Mutating a minibinder against DsrH

The target was the sulfur relay protein DsrH from Thalassotalea: MSTLHLIRGSALNNNFDHYQSLVSVDDDVILMDDGCYNVNILWLATLSTNRIFVVTEHMQARGLTVPEGVMEITAKQLPKQLFKHTNNITWT

The starting design was a 93-residue minibinder: DPFFDFLKKFMPSPVGNFLYTILYIFSEYVRDDPDLYKQALDYFKKQVKSFSPEDKKELYSKLQIAYDKAADDPSLKKFLEDLLEFVKENINN

Predicted starting complex, target first:
């Protein structure tokens, strides 16, 4: 029983406080679209889970470098990642 | 995209967020892949079966609005028809 969090926007432009409170240790977090810009923001280290993923194609499109401790998935894997979880929340 | 900008109005509720998410993933990554289409539909059905009767009614109402707003998108409209049919059959279960 885990939630997939799809983060599509930057915490600099959006108030994500409510969503951050919903993250549990067993959850997966995917940074996608403009959500990829969150890789350089310290609040990621405050999330209850360390299972942080970025979409490779979306990182490349933005010229961003994947930091240590963050995993990569391809864009084609996104539907299957969604289908694996018992719950999901999009942050935008 | 005006359709998804409109759907953001649903997102304060968990049901609305779920609907936004599945329609967005469908629109961007599923559409013309028949295996993924079936998987998306099966995923939706599985999740909806766990919804309360109140959440199913909310979902049905929001699906009807999304269907009306999807008039210019036949692929998305077909997916919405399949979703509506399932929820209608299950709203009182």
């Amino acid at each position: 029983m885990s939630t997939l969090h799809l983060i599509r926007g930057s915490a600099l432009n959006n108030n994500f406080d409510h969503y951050q409170s919903l993250v549990s240790v067993d959850d997966d977090v995917i940074l996608m679209d403009d959500g990829c810009y969150n890789v350089n923001i310290l609040w990621l280290a405050t999330l209850s889970t360390n299972r942080i993923f970025v979409v490779t194609e979306h990182m490349q499109a933005r010229g961003l470098t994947v930091p240590e401790g963050v995993m990569e998935i391809t864009a084609k894997q996104l539907p299957k990642q969604l289908f694996k979880h018992t719950n999901n929340i999009t942050w935008t | 995209d005006p359709f998804f900008d409109f759907l953001k109005k649903f997102m304060p509720s968990p049901v609305g967020n779920f609907l936004y998410t599945i329609l967005y993933i469908f629109s961007e990554y599923v559409r013309d892949d028949p295996d993924l289409y079936k998987q998306a539909l099966d995923y939706f059905k599985k999740q909806v079966k766990s919804f309360s009767p109140e959440d199913k009614k909310e979902l049905y109402s929001k699906l009807q609005i999304a269907y009306d707003k999807a008039a210019d998108d036949p692929s998305l409209k077909k997916f919405l028809e399949d979703l509506l049919e399932f929820v209608k059959e299950n709203i009182n279960n």

All structures and effects on binding described here were computed, not measured.

The first step, T21Q/I25L/Q39R, touched the binder's second and third helices. T21 had hydrogen-bonded to the target's N88 and T90, I25 had rested against L6, P79 and L82, and Q39 against F83. Predicted affinity fell sharply. The variant could not be placed reliably on the target, so the responsible mutation was unclear, and the starting design remained the reference.

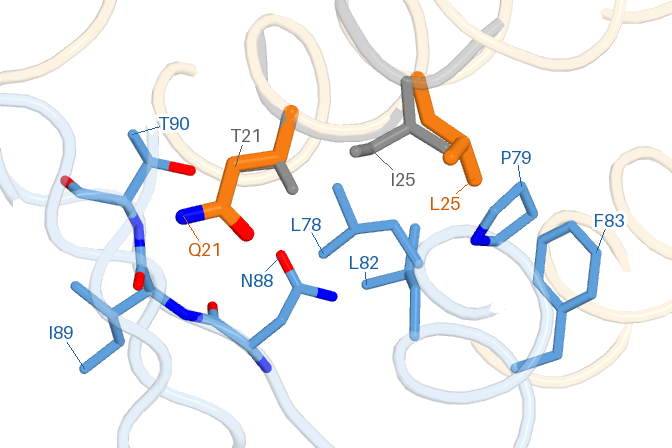
T21Q/I25L laid onto the starting pose near target L82, N88 and T90, with old side chains gray, new ones orange and target residues blue. These views use one predicted model apiece and draw its polar contacts as dashes; some don't hold up in repeat predictions, and the text doesn't count them.

Next, I25V/Y43R shortened the same isoleucine and replaced a tyrosine that lay against the target's L82 and F83 and hydrogen-bonded to N88. This was expected to reduce affinity greatly. R43 kept the N88 bond and added bonds to the target's backbone, but lost its packing on L82, while V25 no longer reached L6. The new polar contacts apparently could not pay for the lost hydrophobic ones.

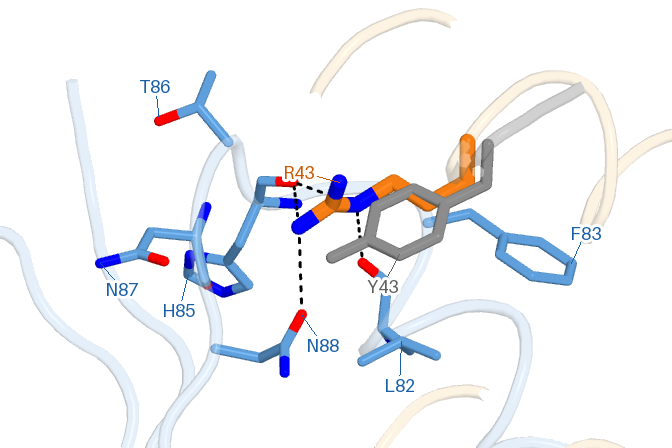
Y43R beside target L82, F83, H85 and N88.

Q39G/A40M changed two neighbors in the binder's third helix, both in contact with the target's F83. Predicted affinity rose, and this became the reference. G39 hardly met F83, but M40 covered both it and L82, which the binder's T21 and I25 stopped touching. A long, flexible methionine plausibly fills this greasy patch better than alanine, though the glycine may also have helped.

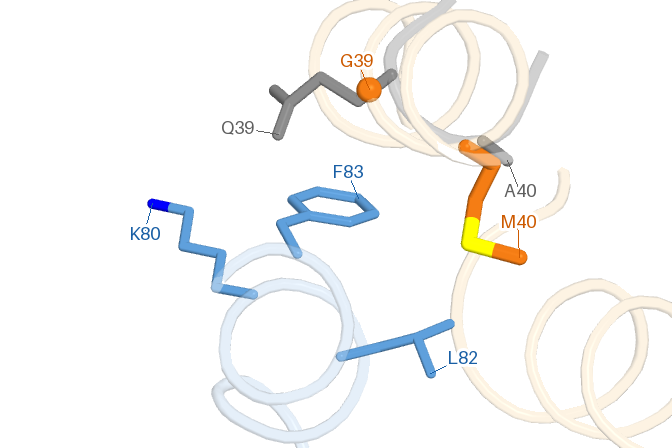
Q39G/A40M near target K80, L82 and F83.

G39Q/M40L/S50G revisited that pair on the target's L82 and F83 and also replaced a serine with no lasting contact. The model predicted lower affinity. Q39 regained F83, but L40 touched F83 without reaching L82, and the binder's I25 shifted from L6 to L82. Branched leucine may lack methionine's reach.

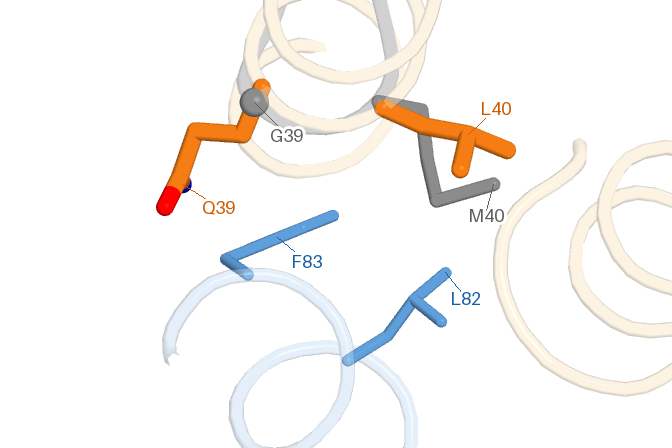
G39Q/M40L next to target L82 and F83.

In T21K/Y24F/G39Q, the binder gave up the threonine bonded to the target's N88 and T90, a tyrosine bonded to R8 and D33, and the glycine near F83. Predicted affinity plunged, and no dependable pose emerged. A long, charged lysine seems a poor substitute for a small hydrogen-bonding residue, but the mutations could not be separated.

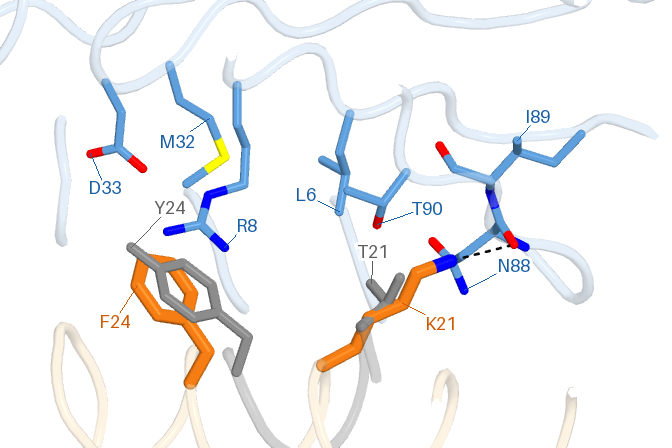
T21K/Y24F with target R8, D33, N88 and T90.

K8F/M11D/K62L mainly concerned the binder's first helix, where K8 grazed the target's T92 and M11 leaned on T90 and T92. K62 made no steady contact. The combination was expected to reduce affinity. F8 settled against T92, but D11 lost hold of both threonines and L62 stayed out of the interface. A short, charged aspartate probably cannot cover their methyl groups as methionine did.

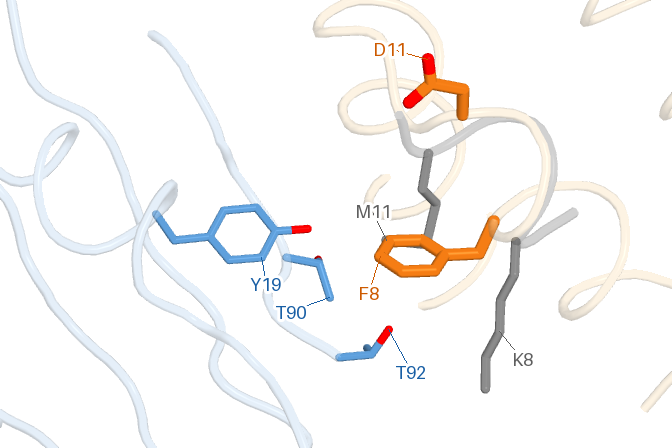
K8F/M11D near target T90 and T92.

The next step, T21H/Y24E, again replaced the binder's hydrogen-bonding partners for N88 and T90 and for R8 and D33. A steep fall in predicted affinity followed, with no trustworthy pose. Histidine may be too bulky at position 21, and a glutamate at 24 would face the target's acidic D33 as well as R8.

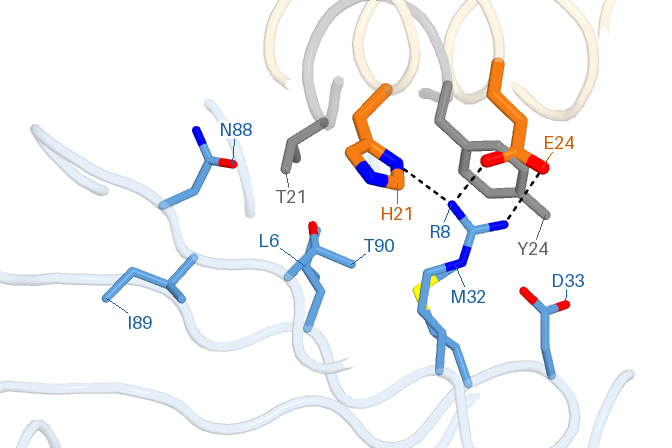
T21H/Y24E with target R8, D33, N88 and T90.

I25F/Y43L enlarged the residue on the target's L6 and P79 and removed the tyrosine spanning L82, F83 and N88. Predicted affinity dropped a long way. F25 spread onto M32, L78 and L82, and L43 kept its hydrophobic partners. However, L43 could not hydrogen-bond to N88, and the binder's T21 and Y29 lost their bonds to N88 and H58. The extra packing may have come at the cost of a good polar fit.

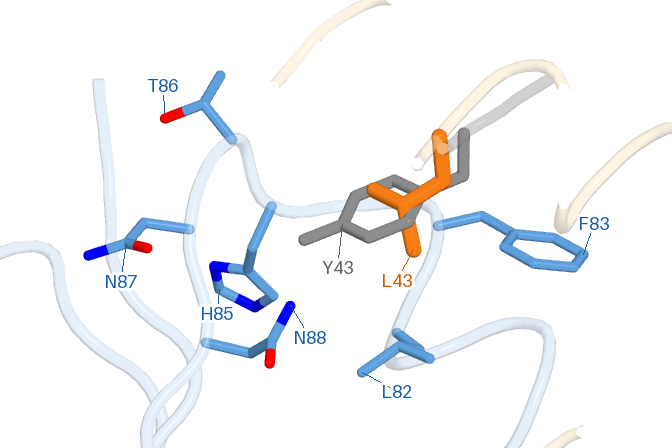
Y43L beside target L82, F83 and N88.

With Y20T/I25E, the old tyrosine had bonded to the target's R8 and lain on T90, and the isoleucine had touched L6 and P79. The pair was expected to reduce affinity severely. T20 made no lasting contact. E25 and the binder's E28 formed salt bridges to R8, but E28 came close to D33, and Y24 lost its bonds to both. Putting a charge at a hydrophobic position likely disturbed more than the salt bridges repaid.

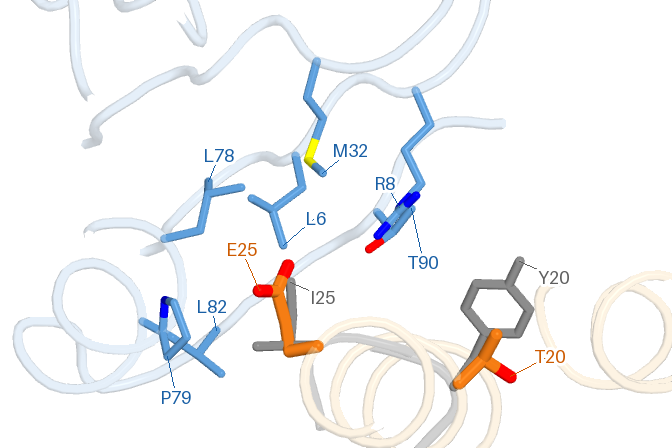
Y20T/I25E near target L6, R8, P79 and T90.

I25V/L36Q trimmed that isoleucine again and replaced a leucine lying on the target's P79 and K80. Predicted affinity fell. V25 traded L6 for L78 and L82, while Q36 kept P79, left K80 and bonded to the backbone of K76. This helical face of the target may prefer the larger nonpolar surface of the original pair.

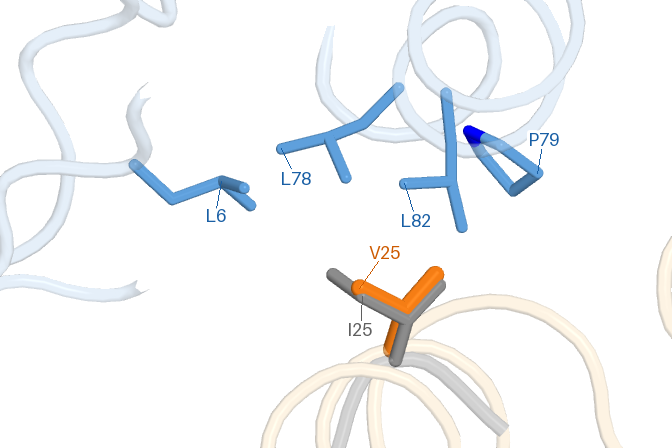
I25V among target L6, L78, P79 and L82.

T21Q/M40Y put larger side chains in place of the threonine at the target's N88 and T90 and the methionine on L82 and F83. The prediction was for much lower affinity, and the pose was unreliable. Every variant with a larger residue at binder position 21 had now ended this way, suggesting a tight space, although none had changed it alone.

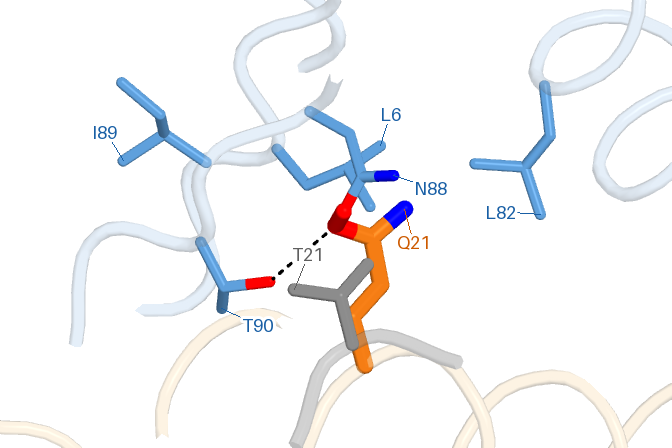
T21Q near target N88, I89 and T90.

N17S/V30L altered both ends of the binder's contacting stretch of helix two. N17 had lain against the target's I89 and bonded to the backbone of T90, and V30 had touched P79. Predicted affinity fell heavily, leaving no credible pose. Serine may be too short to reach that backbone, or leucine may crowd the proline.

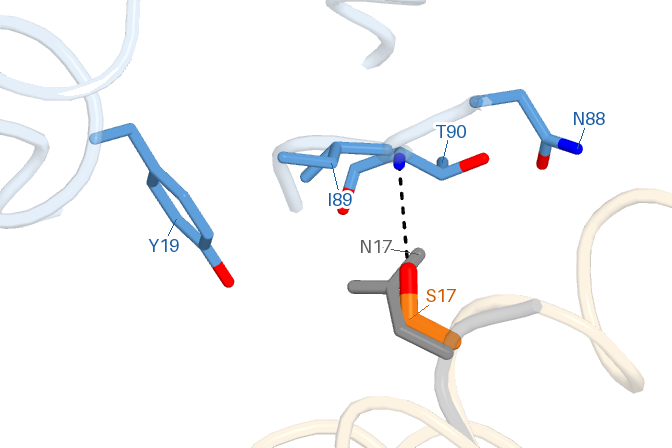
N17S beside target I89 and T90.

M11V/I25G shrank the side chain on the target's T90 and T92 and removed the one on L6 and P79. Here the expected loss of affinity was large, and the binder had no well-defined placement. Both mutations took away hydrophobic surface, and glycine could also have loosened the helix.

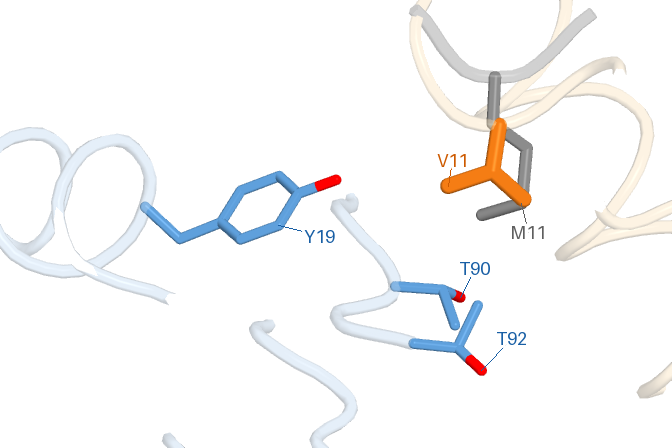
M11V near target T90 and T92.

Q47L/K56R changed a glutamine resting on the target's T86 and a lysine with no steady contact. This was expected to enhance affinity, and it became the reference. L47 stayed on T86 and R56 remained out of contact. Elsewhere in the binder, I25 regained L82 and T21 lost its bond to N88. These small shifts did not clearly explain the gain.

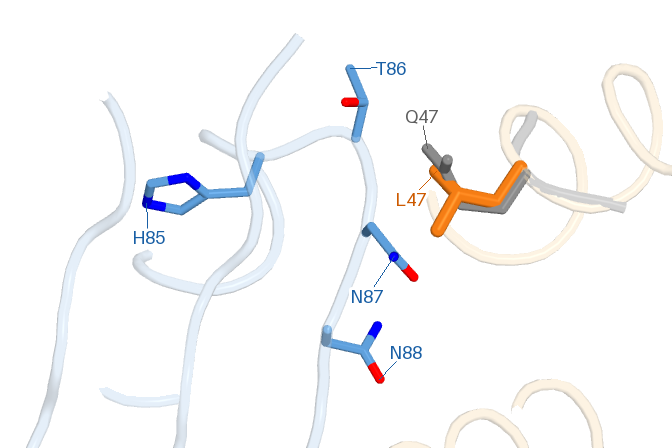
Q47L beside target H85, T86 and N87.

Y20E/Y24F/L47G replaced both tyrosines bonded to the target's R8, which also met T90 and D33 respectively, along with the leucine on T86. Predicted affinity rose, and the reference moved to this variant. E20 formed a salt bridge with R8, F24 still lay against that arginine, and G47 only brushed T86. The binder's T21 recovered its bond to N88, L36 reached F83 and Y43 reached H85, though I25 left L6 and L82. An acid and an aromatic ring plausibly suit arginine well, but no mutation could be credited alone. The tolerance of F24 here also pointed toward T21K as the likelier problem in T21K/Y24F/G39Q.

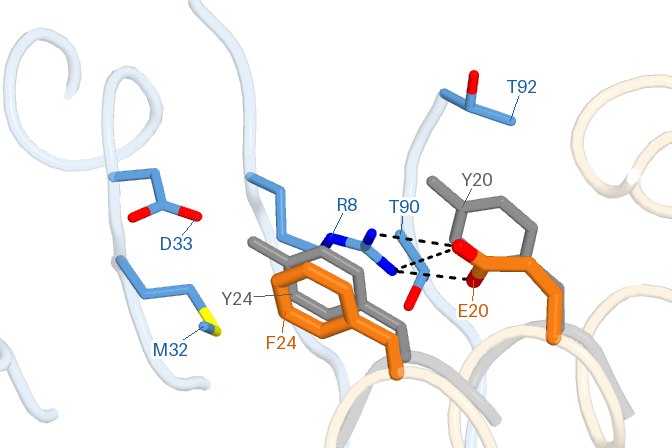
Y20E/Y24F around target R8, D33 and T90.

F18L/F24H exchanged two binder phenylalanines, one skimming the target's N87 and N88 and the other lying on R8. Predicted affinity declined steeply. H24 still touched R8 and L18 still grazed N88, yet the binder's Y43 lost H85 and T86, and K46 lost its bond to the backbone of F83. The local contacts explained little, though F18 may have helped hold the binder's helices in position.

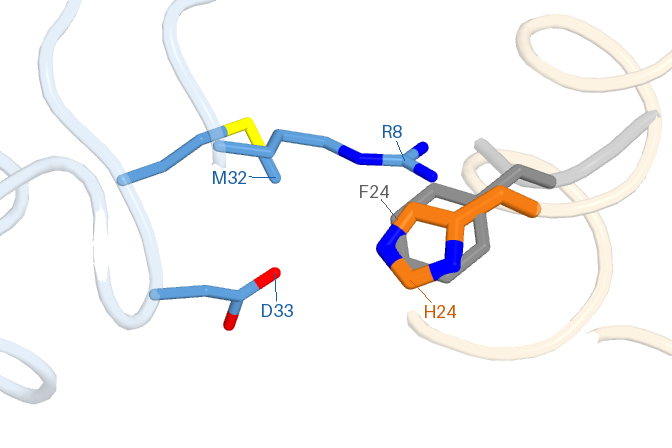
F24H next to target R8, M32 and D33.

N17M/F24D replaced the asparagine bonded to the target's T90 backbone and the ring on R8. It was expected to reduce affinity substantially. M17 kept only I89, and D24 gained a salt bridge with R8 but sat near the like-charged D33. The binder's Y43 also slipped from H85 and T86. The missing backbone bond and the charge repulsion were both plausible causes.

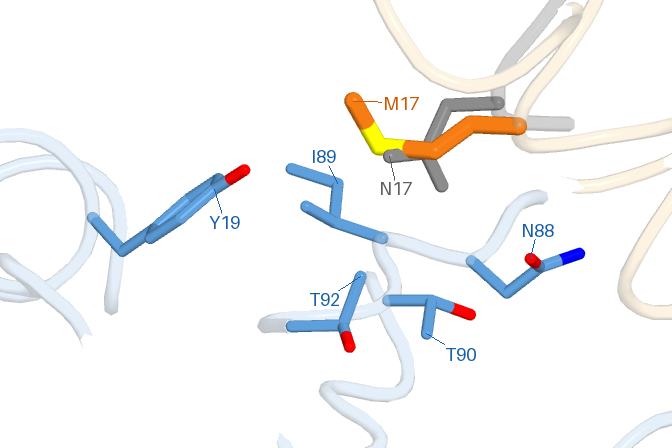
N17M near target I89, T90 and T92.

The best design was the reference established by Y20E/Y24F/L47G. It differed from the start by Y20E/Y24F/Q39G/A40M/Q47G/K56R, with a confidently modelled interface and much higher predicted affinity.

Its sequence was: DPFFDFLKKFMPSPVGNFLETILFIFSEYVRDDPDLYKGMLDYFKKGVKSFSPEDRKELYSKLQIAYDKAADDPSLKKFLEDLLEFVKENINN

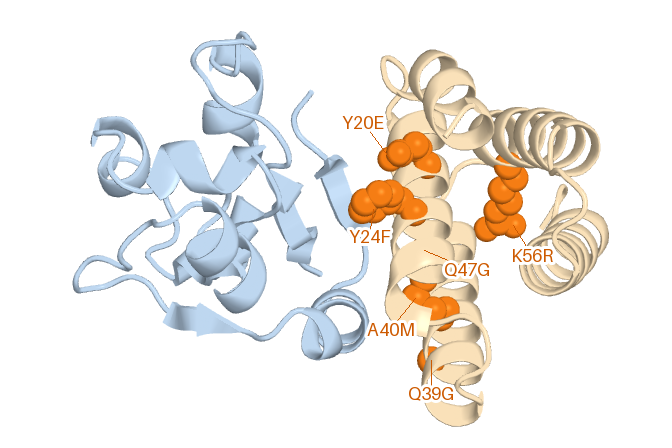
The final complex, with the target pale blue, the binder pale orange and side chains that differ from the start as orange spheres.

Since mutations always came in groups, the preferences at single positions are inferences. Along the target's strand from N88 to T90, the predictions favor compact hydrogen-bonding residues, the binder's N17 and T21, with M11 covering T90 and T92. Around the target's R8, they favor an acid at binder position 20 and a phenylalanine at 24, whose hydroxyl in the starting tyrosine appeared dispensable.

Across the target's P79, L82 and F83, the predictions favor hydrophobic coverage from the binder's I25, Y29, V30, L36 and M40. Y43 links that patch to N88 with a ring and a hydroxyl, K46 bonds to the nearby target backbone, and positions 39 and 47 can be glycine. The predictions disfavor larger residues at 21, acids at 11, 24 or 25, and replacing N17, I25 or Y43, even when the substitute offers new contacts.